Designing an antibody Fv against a bacterial acylphosphatase

The target is a bacterial acylphosphatase: MSEIRKRIVFYGRVQGVGFRYTAKYLAQSLQLTGWVKNEWDGTVTMEIQGREPMINKLLVGLNQGHFITIEGMDTEEIPLEKESSFTVR

The starting Fv, numbered sequentially along each chain (H: heavy, L: light; target residues unprefixed): VH: QVQLVQSGAEVKKPGASVKVSCKASGYNSNGLNIHWVRQAPGQGLEWMGYIMLSVNMRKYAQNFQDRVTMTRDTSISTAYMELSRLRSDDTAVYYCARSPRRPRYGGFYYWGQGTTVTVSS VL: DIVMSQSPSSLSASVGDRVTITCKSSQSLYFSGWDDNLLAWYQQKPGKSPKLLIYWASKRASGVPDRFSGSGSGTDFTLTISSLQPEDFATYYCQQDLSGYTFGQGTKLEIK

Predicted structure:
Amino acid sequence: MSEIRKRIVFYGRVQGVGFRYTAKYLAQSLQLTGWVKNEWDGTVTMEIQGREPMINKLLVGLNQGHFITIEGMDTEEIPLEKESSFTVR
Amino acid sequence: QVQLVQSGAEVKKPGASVKVSCKASGYNSNGLNIHWVRQAPGQGLEWMGYIMLSVNMRKYAQNFQDRVTMTRDTSISTAYMELSRLRSDDTAVYYCARSPRRPRYGGFYYWGQGTTVTVSS
Amino acid sequence: DIVMSQSPSSLSASVGDRVTITCKSSQSLYFSGWDDNLLAWYQQKPGKSPKLLIYWASKRASGVPDRFSGSGSGTDFTLTISSLQPEDFATYYCQQDLSGYTFGQGTKLEIK
């Protein structure tokens, strides 16, 4: 199946709760690439690339974190990039 | 502007199910959680859970986990809360609610008008 | 789960009075990511939906009169109405949103 790339801004209790490292572990297990970054305004920005069903599994997995509360997401489809890993910025 | 409009009142018998709808108007509603809160007559507010309209993301309060199902229809920006195996103490007003769209969340600013569910023999 | 306890359960007061309602949580509500306490206050009148008054312990929601103020941190929080008006007779709820979404049991404010 074709890959897609999304830029997602997460709102809620998403900083200081293990979000970025949970995202990294899920992305590695789901063969997704991209990056995740805390923003100064309390949001988290992620670019995530791979098969859409796997991206959706990552999102569901993030929401299952005991201390993570995703109250909202702004999602945009963006062009693909050549990437081999998922990094924490 | 966000508005939350709920379905009308329901009368049910014990053992039945009820499904309450909450239509969210205002664009970008699909990317935010819709929360469900109920209030029995003369009682306080009780959080039941949430669902995000755009993604299969939901979380249920522990004491509703085995009886509540939250679903959505993204095409009409509508969340649903279904409560099964109704008992008389499920008689309550059921509200949908959400926080404002902003980076740092705080409280439920938007509330539906409430849906009265009466469970009686 | 974080338990929320309000005091008093009910209260009688007159127009013009200063009213104080307290809320205690079983755990600190401080969230270091925002450097704020994740505590909200709501007003509810009979037959109406709840109305958000205060978020982050002390910030007034849009359209809320400045006679309403919130204070406190950690586990102890206070809602104050500085000069009670006829429209303020209602039930008031605190709520935490640090871990889950738990409401206090409510404080009914009645006209004396």

All structures and changes in binding here are computed, and none has been confirmed by measurement.

H:M52Y+H:Y105K+L:L98Y+L:Y101N appears highly detrimental to predicted binding. In the starting design, our baseline, H:M52 lies against G72 and M73 on a target strand, H:Y105 contacts G12 and E71, and L:Y101 hydrogen-bonds to E71. The mutant cannot be placed reliably on the target, so its contacts cannot tell us which mutation hurts.

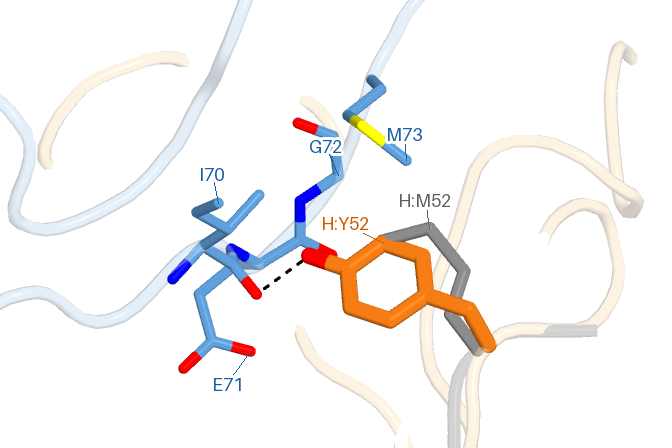
H:M52Y beside I70, E71, G72 and M73, with the old side chain gray, the new one orange and target residues blue. Throughout, dashed lines are the polar contacts of just the one model drawn; some don't hold up in repeat predictions, and the text doesn't count them.

The binder bearing H:M57L+H:G106T is predicted to outperform the baseline, and replaces it. Leucine keeps methionine's contacts with L59 and N63 on the target helix and trades I70 for V60, suggesting that a branched hydrophobe suits this surface. H:T106 makes no lasting contact, but nearby H:R104 gains a hydrogen bond to the W40 backbone, so either mutation could contribute.

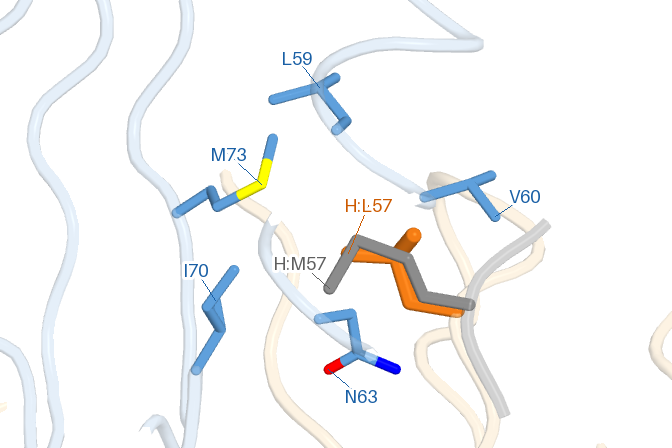
H:M57L with L59, V60, N63 and I70.

H:M52I+L:D97S is flagged for a large loss of predicted affinity. Isoleucine keeps M73 but exchanges G72 for I70, and L:S97 loses a glancing contact with R13. Elsewhere, the heavy chain's third loop gains bonds to Y11 and G12 while releasing W40 and G42. Flexible methionine may lie over the target's glycine more easily than a β-branched residue can.

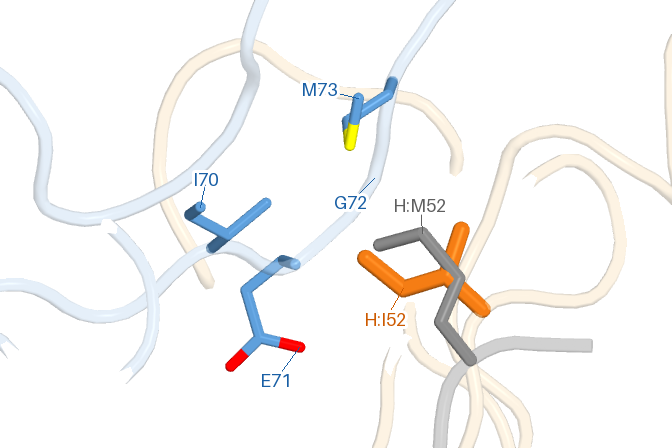
H:M52I with I70, G72 and M73.

H:G31E+H:R101K+H:P103A+H:R104K appears inconsequential for predicted binding, and the baseline stays. H:E31 retains the backbone pairing with M73, though its charge sits near D74, and H:K101 preserves the D74 salt bridge. Contacts around W40 to T43 thin out, and L:Y101 loses its bond to E71. I infer some tolerance at these sites, although opposing effects could cancel.

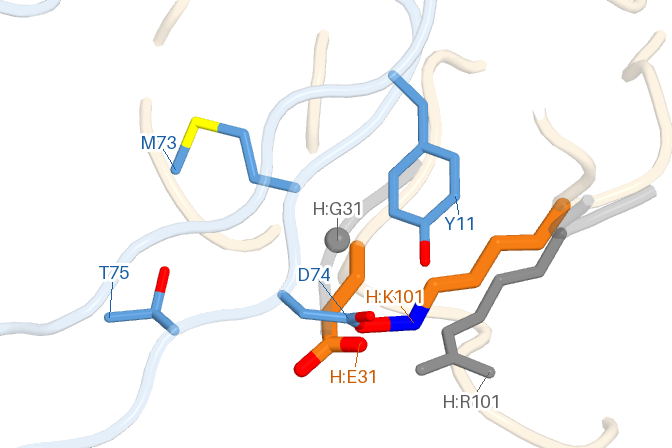
H:G31E+H:R101K with Y11, M73 and D74.

The binder bearing H:N33F+H:Y50R+H:K59I+H:R104N is predicted to fall far below the baseline. Phenylalanine still touches I70 and E71 but loses asparagine's hydrogen bonds to them, and H:I59 cannot replace lysine's bonds to the N63 and I68 backbone. H:R50 leaves N63 to bond with the I70 backbone and form a salt bridge with E71, which loses H:H35. A new charge pair seems poor compensation for a disrupted polar network.

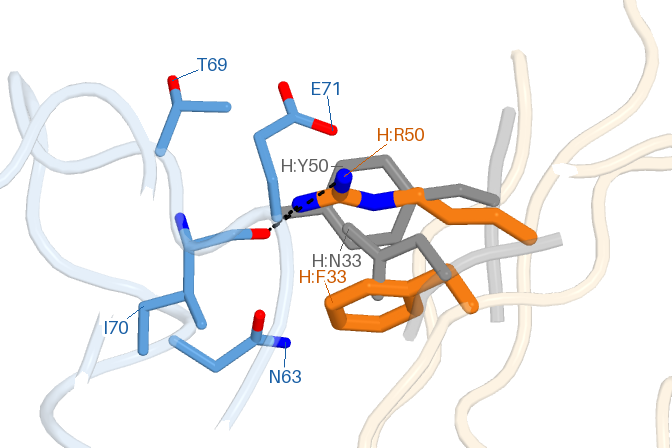
H:N33F+H:Y50R with N63, I70 and E71.

H:S99V+H:R102K+L:G33A+L:D97S is flagged for a gain in predicted affinity, and becomes the baseline. H:V99 and L:A33 turn glancing contacts into packing against E71 and Q15 respectively, L:S97 makes a backbone hydrogen bond to R13, and H:K102 just brushes Y11. Small additions of bulk plausibly fill gaps, though no mutation is isolated. L:D97S formed no such bond alongside H:M52I, so its contacts depend on context.

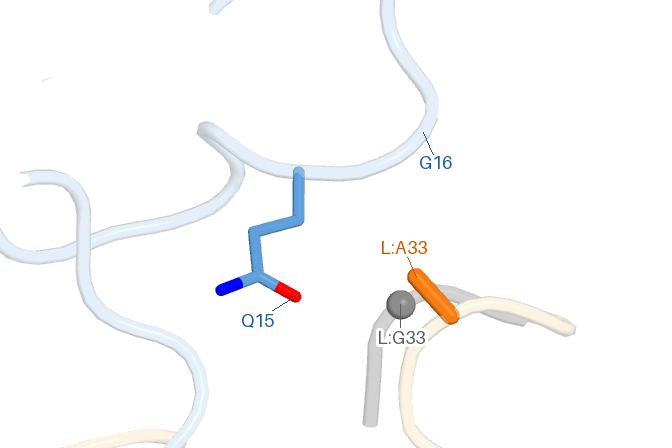
L:G33A with Q15 and G16.

H:G31Y+H:L57A+H:V99Y+H:K102L looks strongly detrimental to modelled binding. Alanine reaches only N63, giving up leucine's contacts with L59 and V60, while the tyrosines preserve the contacts with M73 and E71. H:M52 also leaves G72, and H:R58 loses its backbone bond to N63. Uncovering the helix's hydrophobic patch is one likely cost.

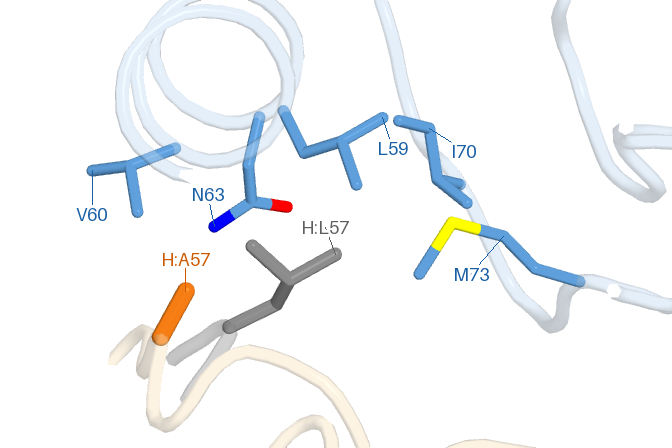
H:L57A with L59, V60 and N63.

The mutant carrying H:N33D+H:Y50S+H:R104G+L:S99W is computed to underperform the baseline by a wide margin. Aspartate keeps the backbone pairing with E71 but lacks asparagine's amide donor, losing the bonds to the I70 backbone and E71 side chain and setting like charges together. H:S50 no longer reaches N63, and H:G104 releases W40 to G42. New contacts from L:W99 to the target's H66 and F67 apparently cannot make up the difference.

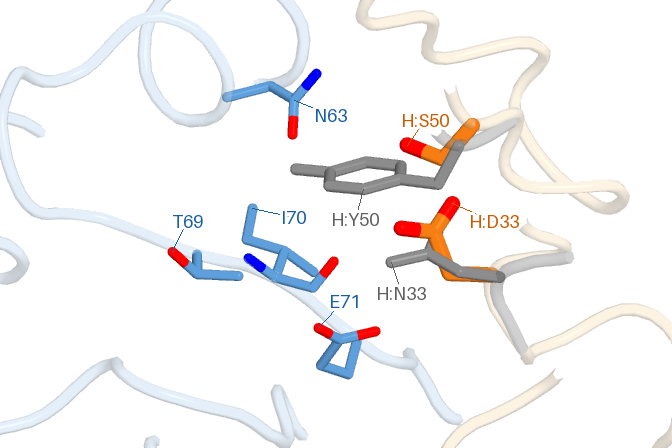
H:N33D+H:Y50S with N63, I70 and E71.

For H:M52I+H:R101N, the prediction is a large affinity loss. Isoleucine again turns to I70, now leaving both G72 and M73. H:N101 rests against Y11 but has no charge to continue arginine's salt bridge with D74, and H:N33 loses its bond to the E71 side chain. Both mutations plausibly loosen the hold on the same strand.

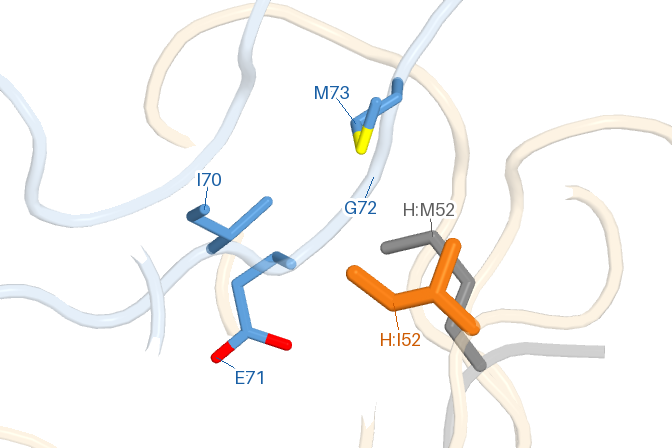
H:M52I with the target strand from I70 to M73.

H:N33A+H:G107L+L:A33G+L:D36N appears detrimental to predicted binding. H:A33 retains the backbone pairing and packing with E71, but asparagine's side-chain hydrogen bonds are gone. L:G33 gives up Q15, and L:L38 and L:S97 lose their interactions with R13. The other two positions have no stable contact before or after, so I suspect the losses around E71 and the R13 loop.

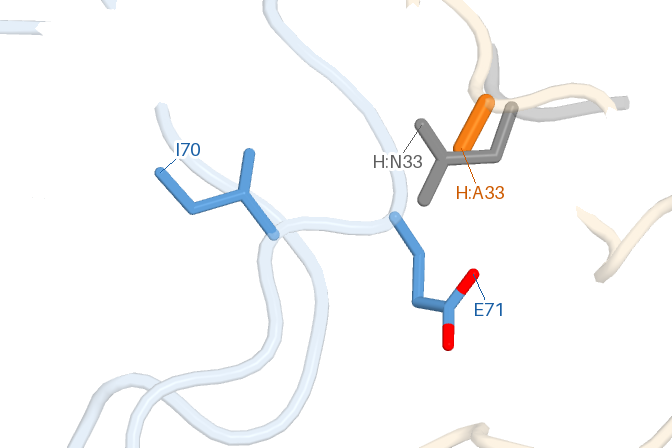
H:N33A with I70 and E71.

The binder bearing H:K59F+L:S97I is expected to underperform the baseline. Phenylalanine cannot donate lysine's hydrogen bonds to the N63 and I68 backbone, and finds no lasting contact instead. L:I97 merely grazes R13, where serine made a backbone bond. Both sites lose a polar interaction without gaining packing, which probably explains the decline.

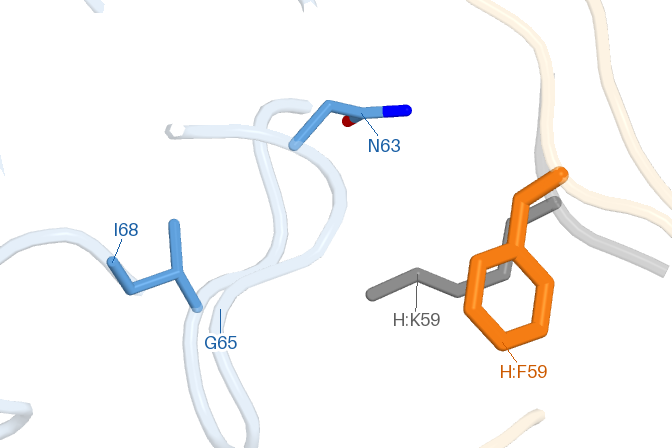
H:K59F with N63, G65 and I68.

H:N33H+H:M52Q+H:R101N+H:P103W is flagged for a steep drop in predicted affinity. The original residues engage the strand from I70 to D74 and, through H:P103, the patch formed by Y11, D41 and T43. No dependable binding geometry emerges for the mutant. Tryptophan may be too large for proline's place, but there are no new contacts to test that idea against.

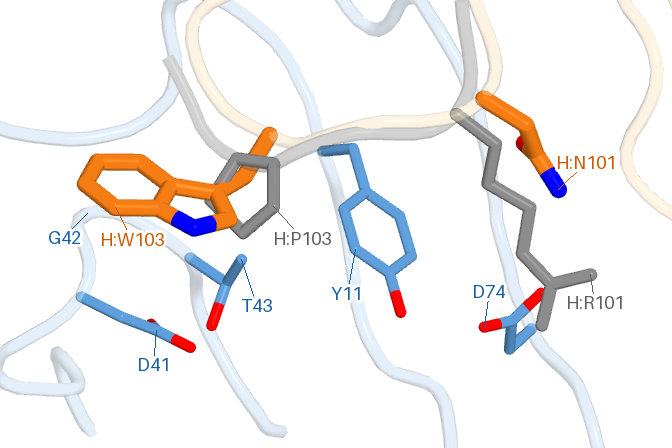
H:P103W+H:R101N with Y11, D41, T43 and D74.

H:L32V+H:R58T+L:F31Y+L:G100L appears beneficial to predicted binding, and is carried forward. L:Y31 keeps the ring against R13 and exchanges the V17 contact for a hydrogen bond to the Q15 backbone. H:T58 preserves the backbone bond to N63, while H:V32 and L:L100 have little or no contact. Elsewhere, H:R101 gains G72 and H:R104 shifts its packing from G42 to D41. The added hydroxyl is an attractive explanation, but it is not tested alone.

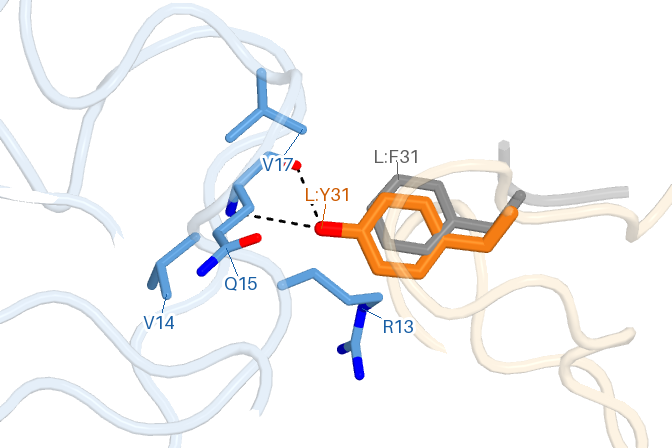
L:F31Y with R13, Q15 and V17.

The mutant carrying H:V32I+H:K59T+L:W34Y+L:S97K is predicted to trail the baseline. H:T59 bonds to N63 in place of lysine's bond to the I68 backbone, L:Y34 bonds to the G12 backbone, and H:I32 settles against E71. However, L:K97 loses R13, H:N33 loses its bond to the E71 side chain, and H:R101 releases G72 and M73. The new interactions seem worth less than those displaced.

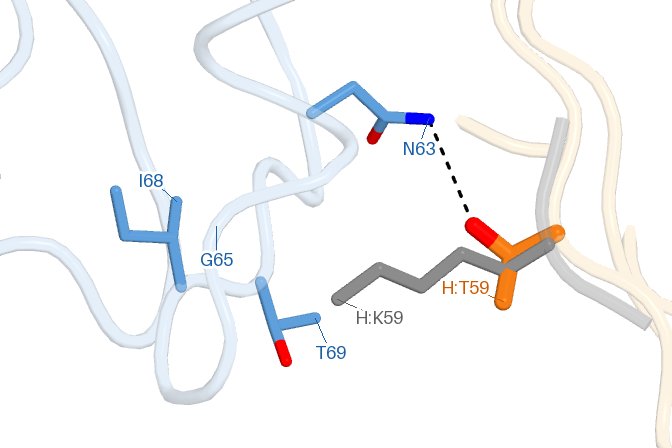
H:K59T with N63, G65 and I68.

For H:G31T+H:M52I, the prediction is a loss of affinity. Threonine preserves the backbone pairing with M73, whereas isoleucine moves from G72 and M73 to I70, and H:R101 also loses G72 and M73. Every mutant containing H:M52I gives up that residue's G72 contact and fares worse, which implicates the mutation without isolating it.

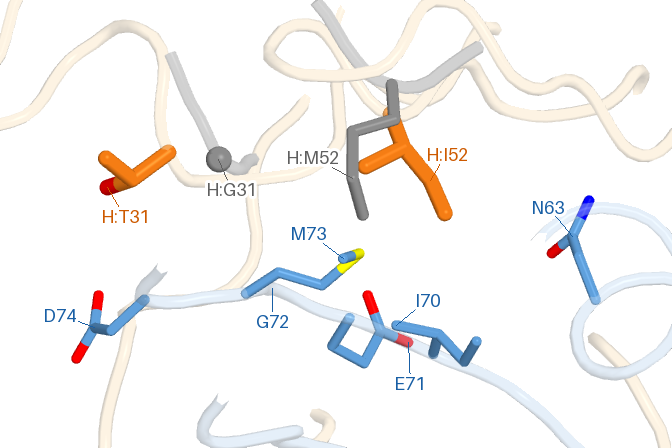
H:M52I+H:G31T with I70, G72, M73 and D74.

H:L57V+H:R101Y+H:K102P+L:Y101N looks detrimental to computed binding. Valine, like alanine earlier, misses L59 and V60. H:Y101 offers D74 a neutral hydrogen bond in place of the salt bridge, and L:N101 does not reach E71. H:P102 gains packing against Y11, but H:P103 leaves D41 and T43. Shorter reach and lost charge may both contribute.

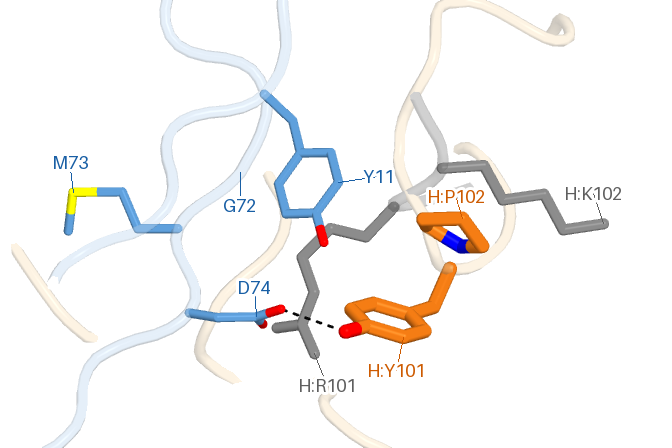
H:R101Y+H:K102P with Y11, G72, M73 and D74.

The binder bearing H:L57F+H:K59E+H:R101Y+L:Y101R is predicted to do far worse than the baseline. H:F57 contacts N63 and Q64 but leaves L59 and V60, and H:E59, lacking a side-chain donor, loses the I68 backbone. H:Y101 keeps Y11, G72 and M73 but forfeits the salt bridge. L:R101 pairs with E71 as H:N33 loses its bond to that side chain, so an arginine here may again disturb the existing network.

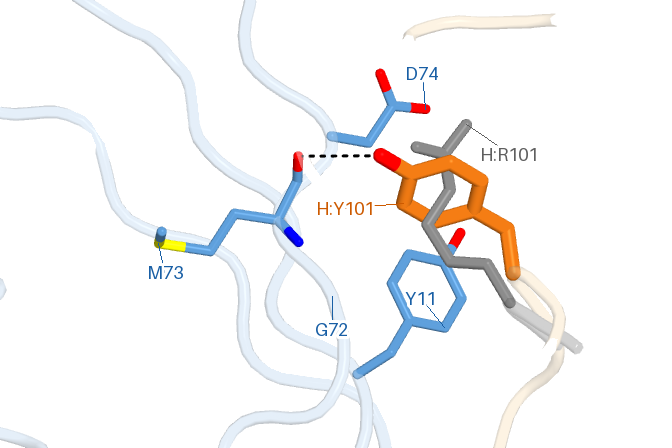
H:R101Y with Y11, G72, M73 and D74.

The best design carries H:L32V+H:M57L+H:R58T+H:S99V+H:R102K+H:G106T+L:F31Y+L:G33A+L:D97S+L:G100L. It is predicted to bind far better than the start, with a confidently modelled interface.

Its sequence is: VH: QVQLVQSGAEVKKPGASVKVSCKASGYNSNGVNIHWVRQAPGQGLEWMGYIMLSVNLTKYAQNFQDRVTMTRDTSISTAYMELSRLRSDDTAVYYCARVPRKPRYTGFYYWGQGTTVTVSS VL: DIVMSQSPSSLSASVGDRVTITCKSSQSLYYSAWDDNLLAWYQQKPGKSPKLLIYWASKRASGVPDRFSGSGSGTDFTLTISSLQPEDFATYYCQQSLSLYTFGQGTKLEIK

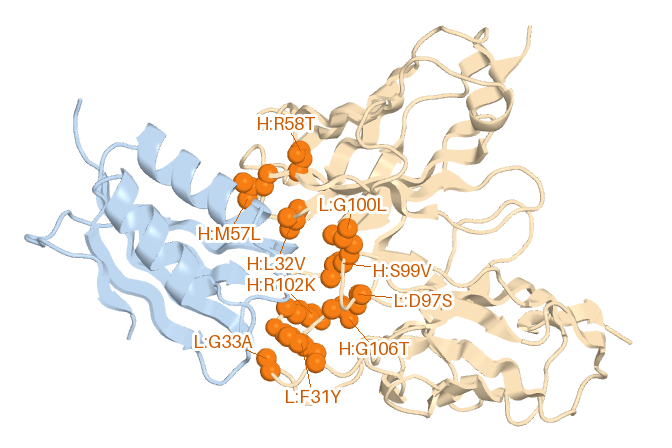
The final complex, with the target pale blue, the binder pale orange and side chains that differ from the start as orange spheres.

The predictions favor a binder built around the target strand from I70 to D74. H:G31 and H:N33 pair with its backbone, and E71 is met by hydrogen bonds from H:N33, H:H35 and L:Y101, with H:V99 packed alongside. Asparagine at H:33, flexible methionine at H:52 over G72 and M73, and a positive charge at H:101 facing D74 look most worth keeping, although every comparison involves several mutations.

Beside the strand, they favor leucine at H:57 against L59 and V60, tyrosine at H:50 for N63, and lysine at H:59 reaching the I68 backbone. The R13 to Q15 loop is best served by tyrosine at L:31, alanine at L:33 and serine at L:97, while H:P103 and H:R104 cover the D41 region with some apparent tolerance. They disfavor an acid or a new arginine beside E71, isoleucine at H:52, shorter or aromatic residues at H:57, and neutral or acidic replacements for H:K59 and neutral ones for H:R101.